# Reading a nanobody interface on LYR motif-containing protein 2

The surface covered by this nanobody was a mostly helical face of LYR motif-containing protein 2 from Panpulmonata, possibly one domain of that protein. It mixed charged and aromatic side chains along one helix with a neighbouring stretch near the C-terminus.

Target sequence: MSYKTLKQFILRSEVLKLYRSFLRLSYKVEDKARRKELQYWIRSDFDSNKNHTEEEVIKMAISRGKLSLRELEQTIMIAK

Starting nanobody: QVQLQESGGGLVQAGGSLRLSCAASGNTSSIAGSGWYRQAPGKEREFVASIRRDGTAVYADSVKGRFTISRDNAKNTVYLQMNSLKPEDTAVYYCAVSQTKIFLLAGSESYWGQGTQVTVSS

A model of the two together, with the target as the first chain:
């Protein structure tokens, strides 16, 4: 059992959903080399946040991640 | 606008090392990240490594542990230290920079150098 509480399980599920949303969006980048770079950065950014243990810090990271997802979507639309 | 000049390519034996440099000029204060791509004859261009202004870096799996990207803010220069070189590393290496800080090279505002040849003989 990796999770101590229901809250920890729910927060992990939200992080995984956000990670999958970033990866899905990355496939709208047509240039394979830029797409791979973006995917490496996505993995790196989520890996750097996985060590947070405090609920409030994790919630703030999720909120910032959702804003970053919207910004990435807009950036991809401009670049096409 | 930003201008990029790569240097440091050449011919080297397998197992050897090279250090590539990418000097940026122009509006360099707007650069959020820098990176390297490469293209071998008959292949698609591929990502090698990139670094953000804060010093965090990512590497393609094929070069991780052998290549190190670094930056010198005073010289507006990005370096790629390539160790344990293999014939598969033979390619033209391109420097690139981006003004977007969220994801390097994923936006419409990126600039590319002309490339430098790296040839690794077996």

Residues are numbered sequentially along each chain, without an antibody numbering scheme. Nothing was measured: the structures were predicted, and every effect on binding was a computational judgement of the modelled interface.

At the start, the binder's framework met target Asp31, Ala33, Glu37 and Tyr40. Its CDR2 loop gathered around target Trp41, while CDR3 reached from Glu37 and Trp41 across to Glu71 and Ala79. A script made each mutant from the best design so far, the incumbent. Edited residues always belong to the binder.

## CDR3 and the helix bearing target Glu37

The first mutant combined Thr56 to Ser in CDR2 with Leu105 to Ser in CDR3, and was expected to leave binding about the same. Ser56 still leaned on target Trp41, while Ser105 gave up leucine's contact with Glu37 and only grazed Arg34. Neither larger side chain seemed essential.

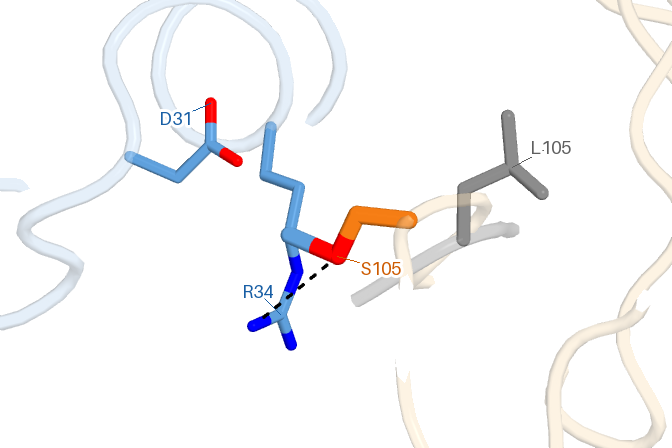
Leu105 to Ser near target Asp31 and Arg34, with the old binder laid onto the new pose, the old side chain gray, the new one orange and target residues blue. Only one of the repeated predictions is pictured each time, with dashes for its possible hydrogen bonds; the text goes by what most predictions agree on, which may be fewer bonds.

Leu104 to Phe, Leu105 to Phe and Glu109 to Asp, all in CDR3, were also expected to make little difference. Phe104 stayed against target Glu37, Phe105 moved from Glu37 to Val29 and Leu38, and neither acid at 109 found a steady partner. The new hydrophobic contacts brought no net gain.

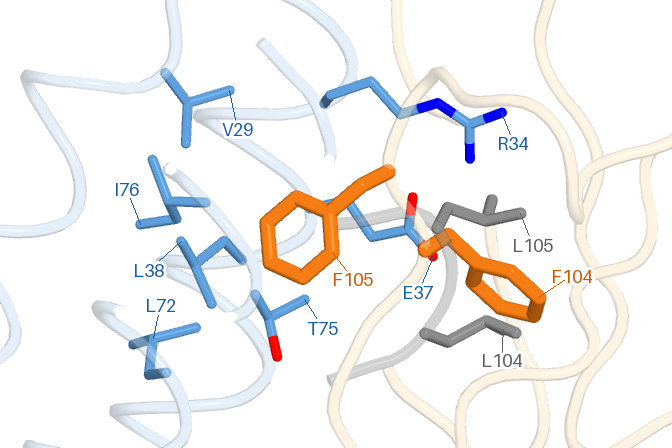
Leu104 to Phe and Leu105 to Phe beside target Val29, Glu37 and Leu38.

For Leu104 to Met with Ser110 to Ala, again in CDR3, the expected effect was neutral. Met104 lost hold of target Glu37, and position 110 still just brushed Arg34. The starting design remained the incumbent.

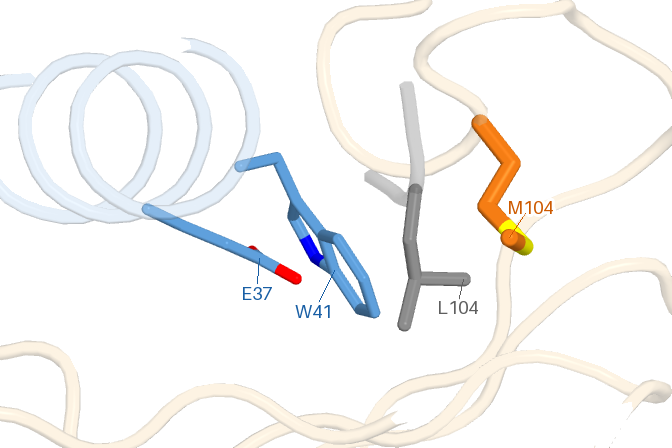
Leu104 to Met near target Glu37 and Trp41.

Ser50 to Ile in CDR2, with Ile102 to Met and Gly107 to Tyr in CDR3, was expected to hurt badly. No reliable pose emerged. Ser50 had hydrogen-bonded to target Glu37 and Trp41, which an isoleucine side chain cannot do. That was a plausible cause, though a bulky ring replacing Gly107 could also have interfered.

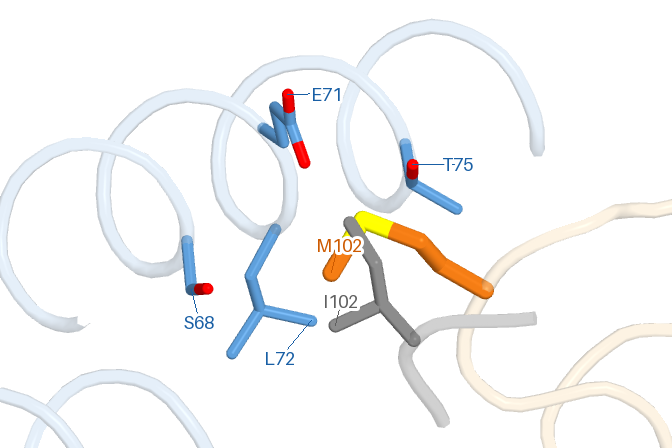
Ile102 to Met near target Ser68, Glu71, Leu72 and Thr75.

## CDR3 between the target's helices

Gly33 to Leu in CDR1, together with Ile102 to Tyr and Phe103 to Tyr, was expected to help, and this mutant became the incumbent. Leu33 added contact with target Trp41. Position 102 traded Glu71 for Leu38 and Leu72, and position 103 left Trp41 for Val29, Arg34, Glu37 and Leu38. Binder Thr100 also reached target Thr75, and the Leu104 backbone hydrogen-bonded to target Glu37. The loop had apparently reseated its rings on hydrophobic surface, although no single edit could claim the gain.

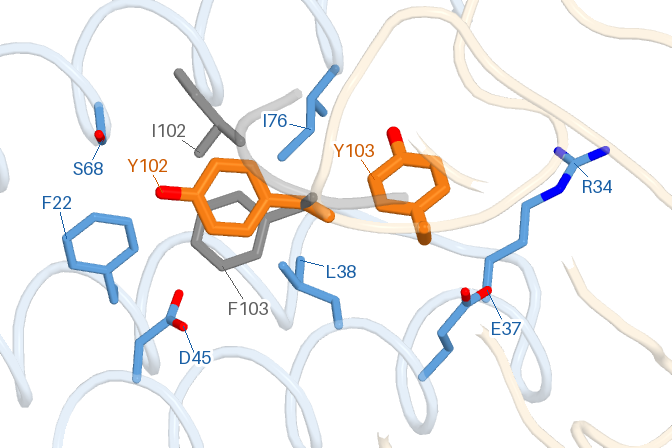
Ile102 to Tyr and Phe103 to Tyr near target Phe22, Arg34, Glu37 and Leu38, with the old binder laid onto the new pose.

Next came Leu104 to Met, Leu105 to Pro and Glu109 to Tyr, which were expected to help and were carried forward. The Met104 backbone hydrogen-bonded to target Arg34, Pro105 settled against Thr75, and Tyr109 covered Ile78 and Ala79, where glutamate had made no lasting contact. Binder Tyr103 extended to target Leu72 and the Lys80 backbone, while Thr100 let go of Thr75. Broader coverage of the C-terminal helix may explain the benefit.

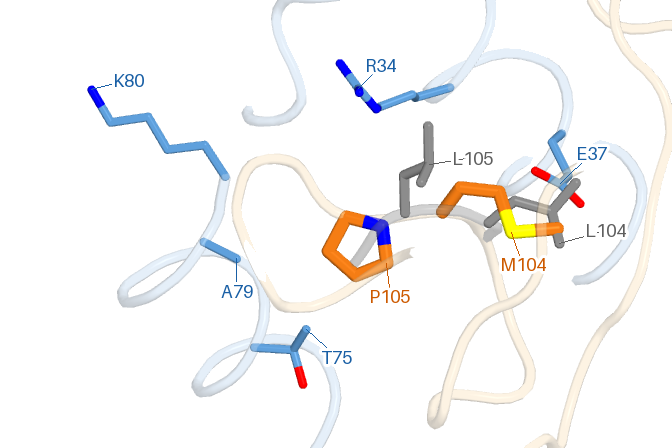
Leu104 to Met and Leu105 to Pro beside target Arg34, Glu37 and Thr75.

A CDR3 mutant carrying Tyr103 to Val, Ala106 to Glu and Tyr109 to Gln was expected to hurt. Of the tyrosine's broad target patch, Val103 kept only Leu38, and Gln109 abandoned Ile78 and Ala79. Glu106 gained a salt bridge to target Arg34, which apparently could not repay the lost aromatic packing.

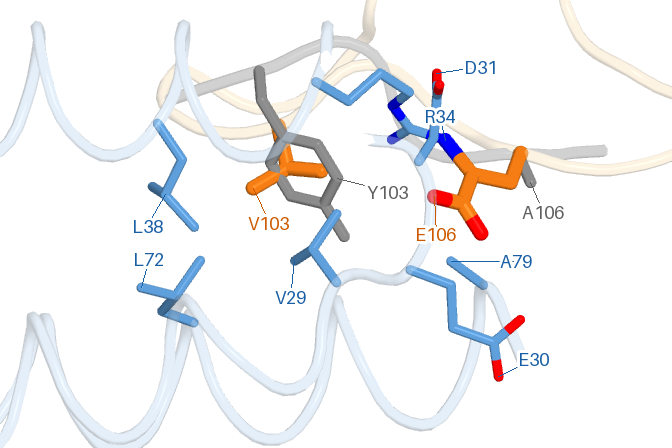
Tyr103 to Val and Ala106 to Glu near target Val29, Arg34, Leu38 and Leu72.

Ile51 to Lys in CDR2, with Tyr103 to Phe and Ala106 to Val, was expected to hurt severely. Phe103 retained only target Arg34, Val106 had no steady partner, and position 51 still skimmed Trp41. The missing hydroxyl may have mattered, since it could have supplied the bond to the target's Lys80 backbone. However, position 51 usually faces a nanobody's core, where lysine would be disruptive.

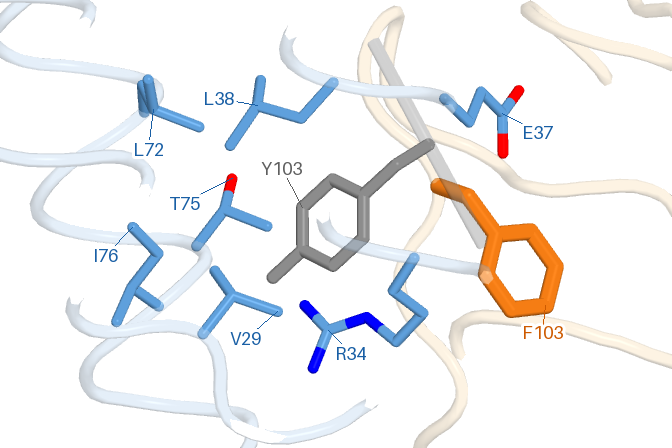
Tyr103 to Phe among target Val29, Arg34, Leu38 and Leu72.

Ile51 to Val, Thr56 to Val and Tyr103 to Asn were together expected to hurt. Both valines preserved the earlier contacts with target Trp41. Asn103 hydrogen-bonded to target Glu37 but left the hydrophobic patch, and Tyr109 slipped off Ile78 and Ala79. A small polar group seemed a poor substitute for the ring.

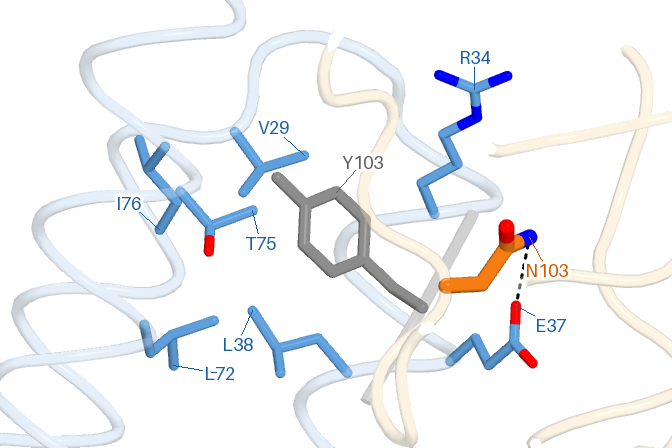
Tyr103 to Asn near target Glu37, Leu38 and Leu72.

The CDR3 pair Ala106 to Pro and Ser108 to Gly was expected to help, giving a new incumbent. Pro106 rested on target Arg34 and Ala79, which alanine had only grazed, while position 108 remained without a steady partner. Proline may have stiffened the loop, and glycine may have eased a turn. Tyr103 lost its hold on target Lys80, so that hydrogen bond appeared dispensable.

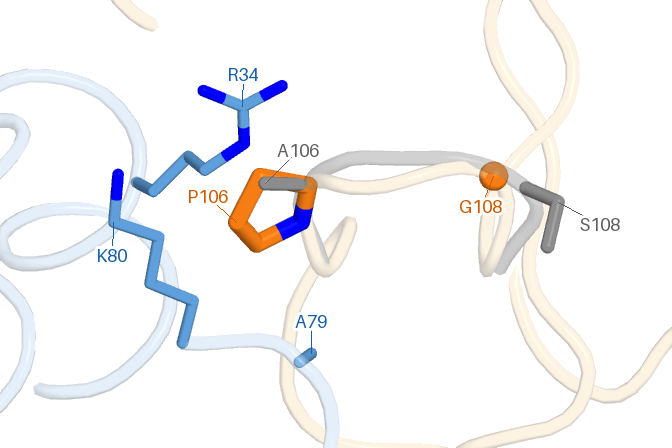
Ala106 to Pro and Ser108 to Gly near target Arg34, Ala79 and Lys80.

## CDR2 at the aromatic patch, and the CDR3 tip

Val58 to Met in CDR2, paired with Tyr109 to Arg, was expected to hurt. Met58 still lay against target Tyr40 and Trp41, but Arg109 held Ile78 without Ala79. Binder Tyr102 also lost target Ser68, and Tyr103 and Met104 loosened from target Glu37. A flexible, charged side chain may have suited the nonpolar site at 109 less well.

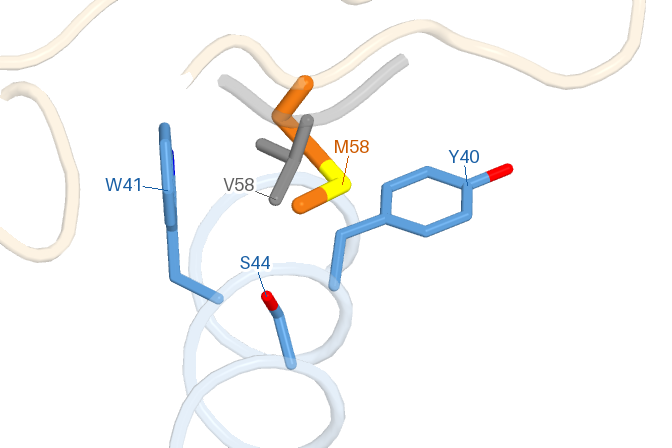
Val58 to Met beside target Tyr40, Trp41 and Ser44.

Val58 to Asp, Tyr103 to His and Met104 to Asn were expected to hurt greatly. The complex could not be placed with confidence, leaving the cause uncertain. All three edits put more polar groups into packed positions, including a charge where valine had met target Tyr40 and Trp41.

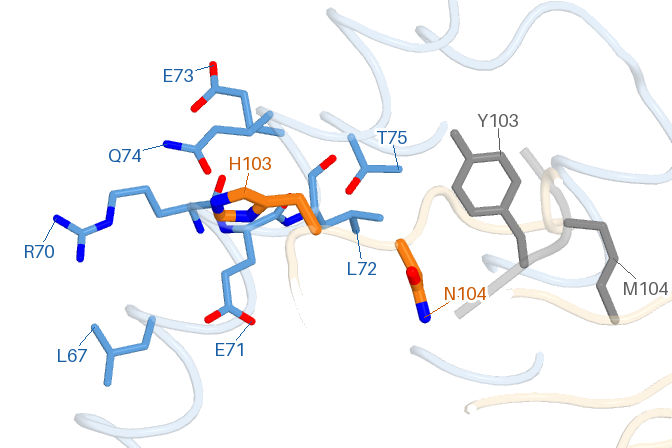
Tyr103 to His and Met104 to Asn near target Glu71, Leu72 and Thr75, with the mutant laid onto the earlier design's pose.

With Thr56 to Ser and Tyr102 to Phe, binding was expected to hold steady, and the incumbent stayed. Ser56 again met target Trp41, and Phe102 reproduced tyrosine's contacts with Phe22, Leu38, Ser68 and Leu72. This suggested that the ring mattered at 102 and its hydroxyl did not.

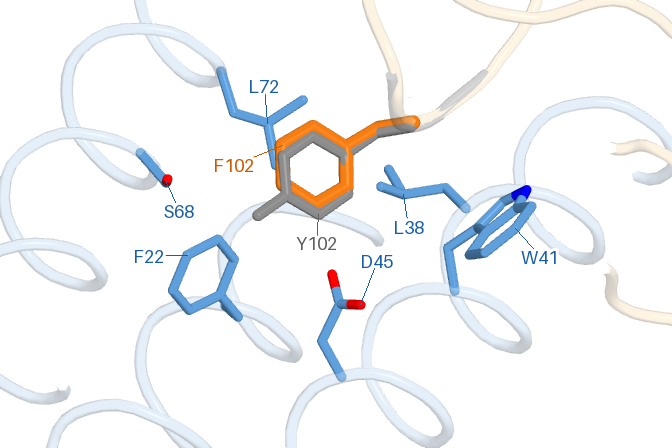
Tyr102 to Phe among target Phe22, Leu38, Ser68 and Leu72.

The combination of Tyr102 to Leu, Met104 to Ile and Pro106 to Leu was expected to hurt badly. The pose shifted: Leu102 left the pocket for target Glu71, Ile104 lost its bonds to Arg34 and Glu37, and Leu106 took over Leu38, Leu72, Thr75 and Ile76. Binder Tyr103 lost target Val29 and Arg34. Hydrophobicity alone seemed insufficient to preserve the loop's fit.

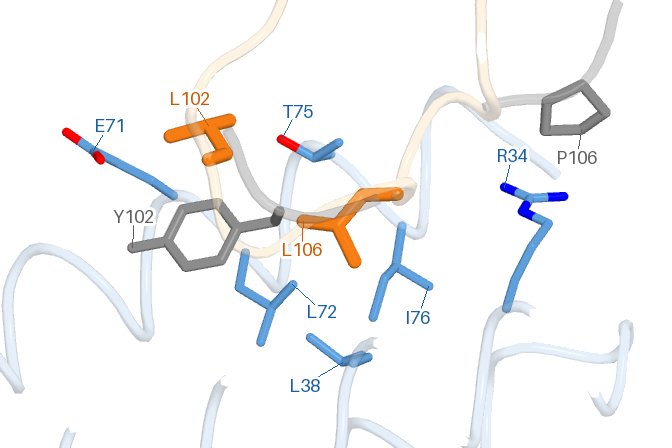
Tyr102 to Leu and Pro106 to Leu near target Leu38, Glu71 and Leu72, with the old binder laid onto the new pose.

Tyr102 to Thr, Met104 to Ile and Tyr109 to Ala were expected to hurt as well. Thr102 only skimmed the target pocket, and Ala109 no longer reached Ile78 or Ala79. Ile104 kept the backbone bonds to Arg34 and Glu37 this time, making the two missing rings the likelier explanation.

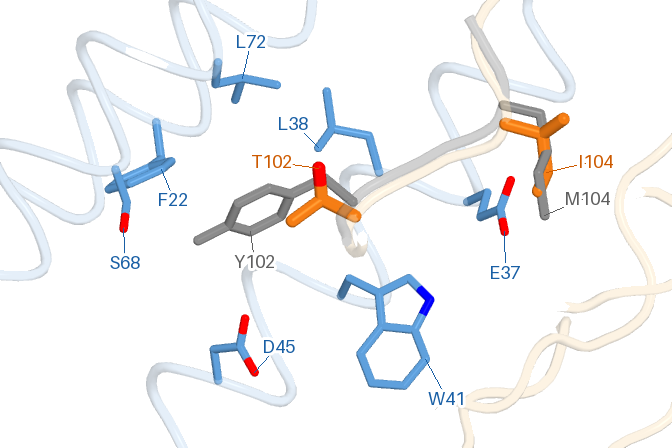
Tyr102 to Thr and Met104 to Ile near target Phe22, Glu37, Leu38 and Leu72.

Val58 to Leu and Tyr59 to Asp in CDR2, plus Tyr103 to Leu, were expected to hurt heavily. Leu58 stayed on target Tyr40 and Trp41, but Asp59 lost a faint touch on Tyr40, and Leu103 made no stable contact. Losing the ring at 103 probably contributed, though the new acid could have too.

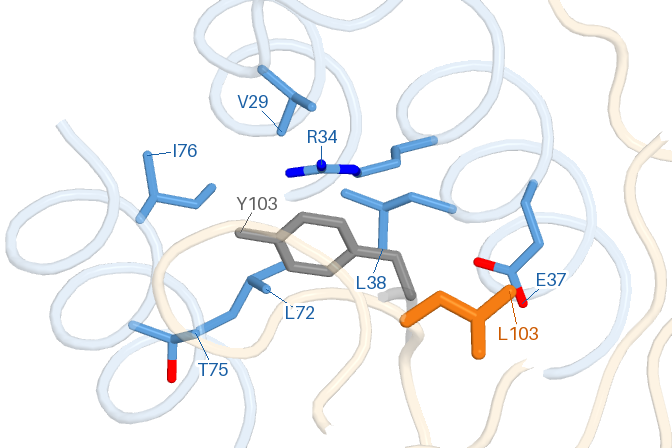
Tyr103 to Leu near target Val29, Arg34, Leu38 and Leu72.

Another mutant joined Ile51 to Val, Val58 to Ile and Pro105 to Glu, and was expected to hurt. Each edited position kept its target partners, including Thr75 for Glu105. Elsewhere, Tyr102 lost target Phe22 and Ser68, and Tyr109 lost Ala79. The local contacts did not explain this, but removing proline may have relaxed CDR3.

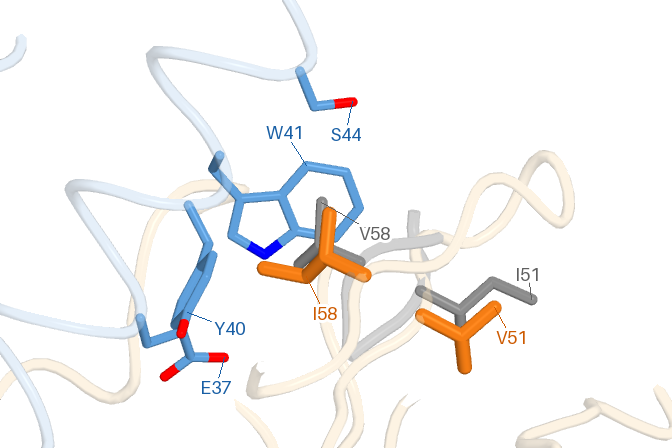
Ile51 to Val and Val58 to Ile near target Tyr40 and Trp41.

Within CDR2, Arg52 to Gln with Tyr59 to His was expected to hurt sharply. No trustworthy pose was found. Arg52 had lain against target Trp41 and formed a salt bridge with Asp45, which neutral glutamine cannot do. Tyr59 had only brushed target Tyr40, so arginine was the stronger suspect, though it was never changed alone.

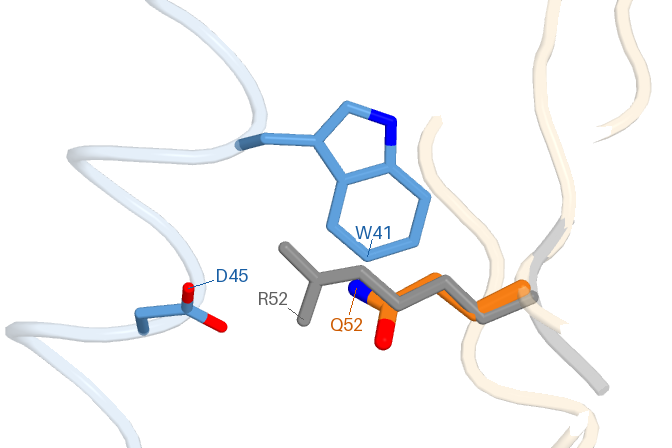
Arg52 to Gln near target Trp41 and Asp45, with the mutant laid onto the earlier design's pose.

## The whole interface

The best design carried Gly33 to Leu, Ile102 to Tyr, Phe103 to Tyr, Leu104 to Met, Leu105 to Pro, Ala106 to Pro, Ser108 to Gly and Glu109 to Tyr. It was expected to bind far better than the start, and its interface was predicted with confidence.

Final nanobody: QVQLQESGGGLVQAGGSLRLSCAASGNTSSIALSGWYRQAPGKEREFVASIRRDGTAVYADSVKGRFTISRDNAKNTVYLQMNSLKPEDTAVYYCAVSQTKYYMPPGGYSYWGQGTQVTVSS

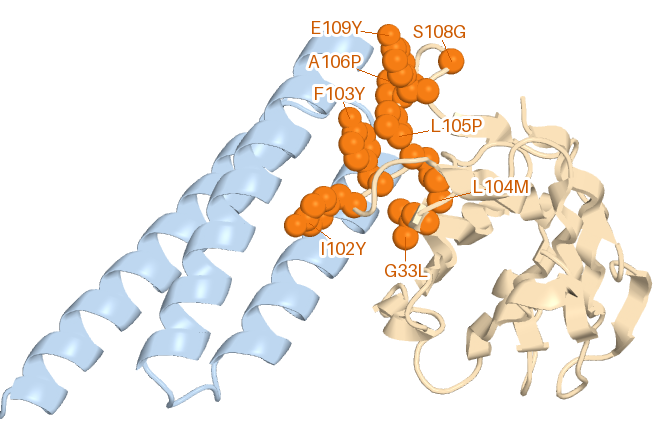
The final complex, with the target pale blue, the binder pale orange and side chains differing from the start as orange spheres.

Although edits always came in groups, the predictions favored a consistent pattern. In CDR3, they favored Tyr or Phe at 102 against target Phe22, Leu38 and Leu72, Tyr103 spanning the target from Val29 to Ile76, and Tyr109 over target Ile78 and Ala79. Prolines at 105 and 106 accompanied these rings, with the backbone at 104 bonding to target Arg34 and Glu37.

Around target Tyr40 and Trp41, they favored nonpolar Leu33 and Val58, a small hydrogen-bonding Ser50, and positive Arg52 facing target Asp45, while position 56 accepted Thr or Ser. The unedited framework supplied Tyr37 against target Glu37, Phe47 against Tyr40, and Arg45 against Asp31. The predictions argued against replacing the CDR3 rings with smaller or charged side chains, putting charge at 51 or 58, or giving up the polar anchors at 50 and 52.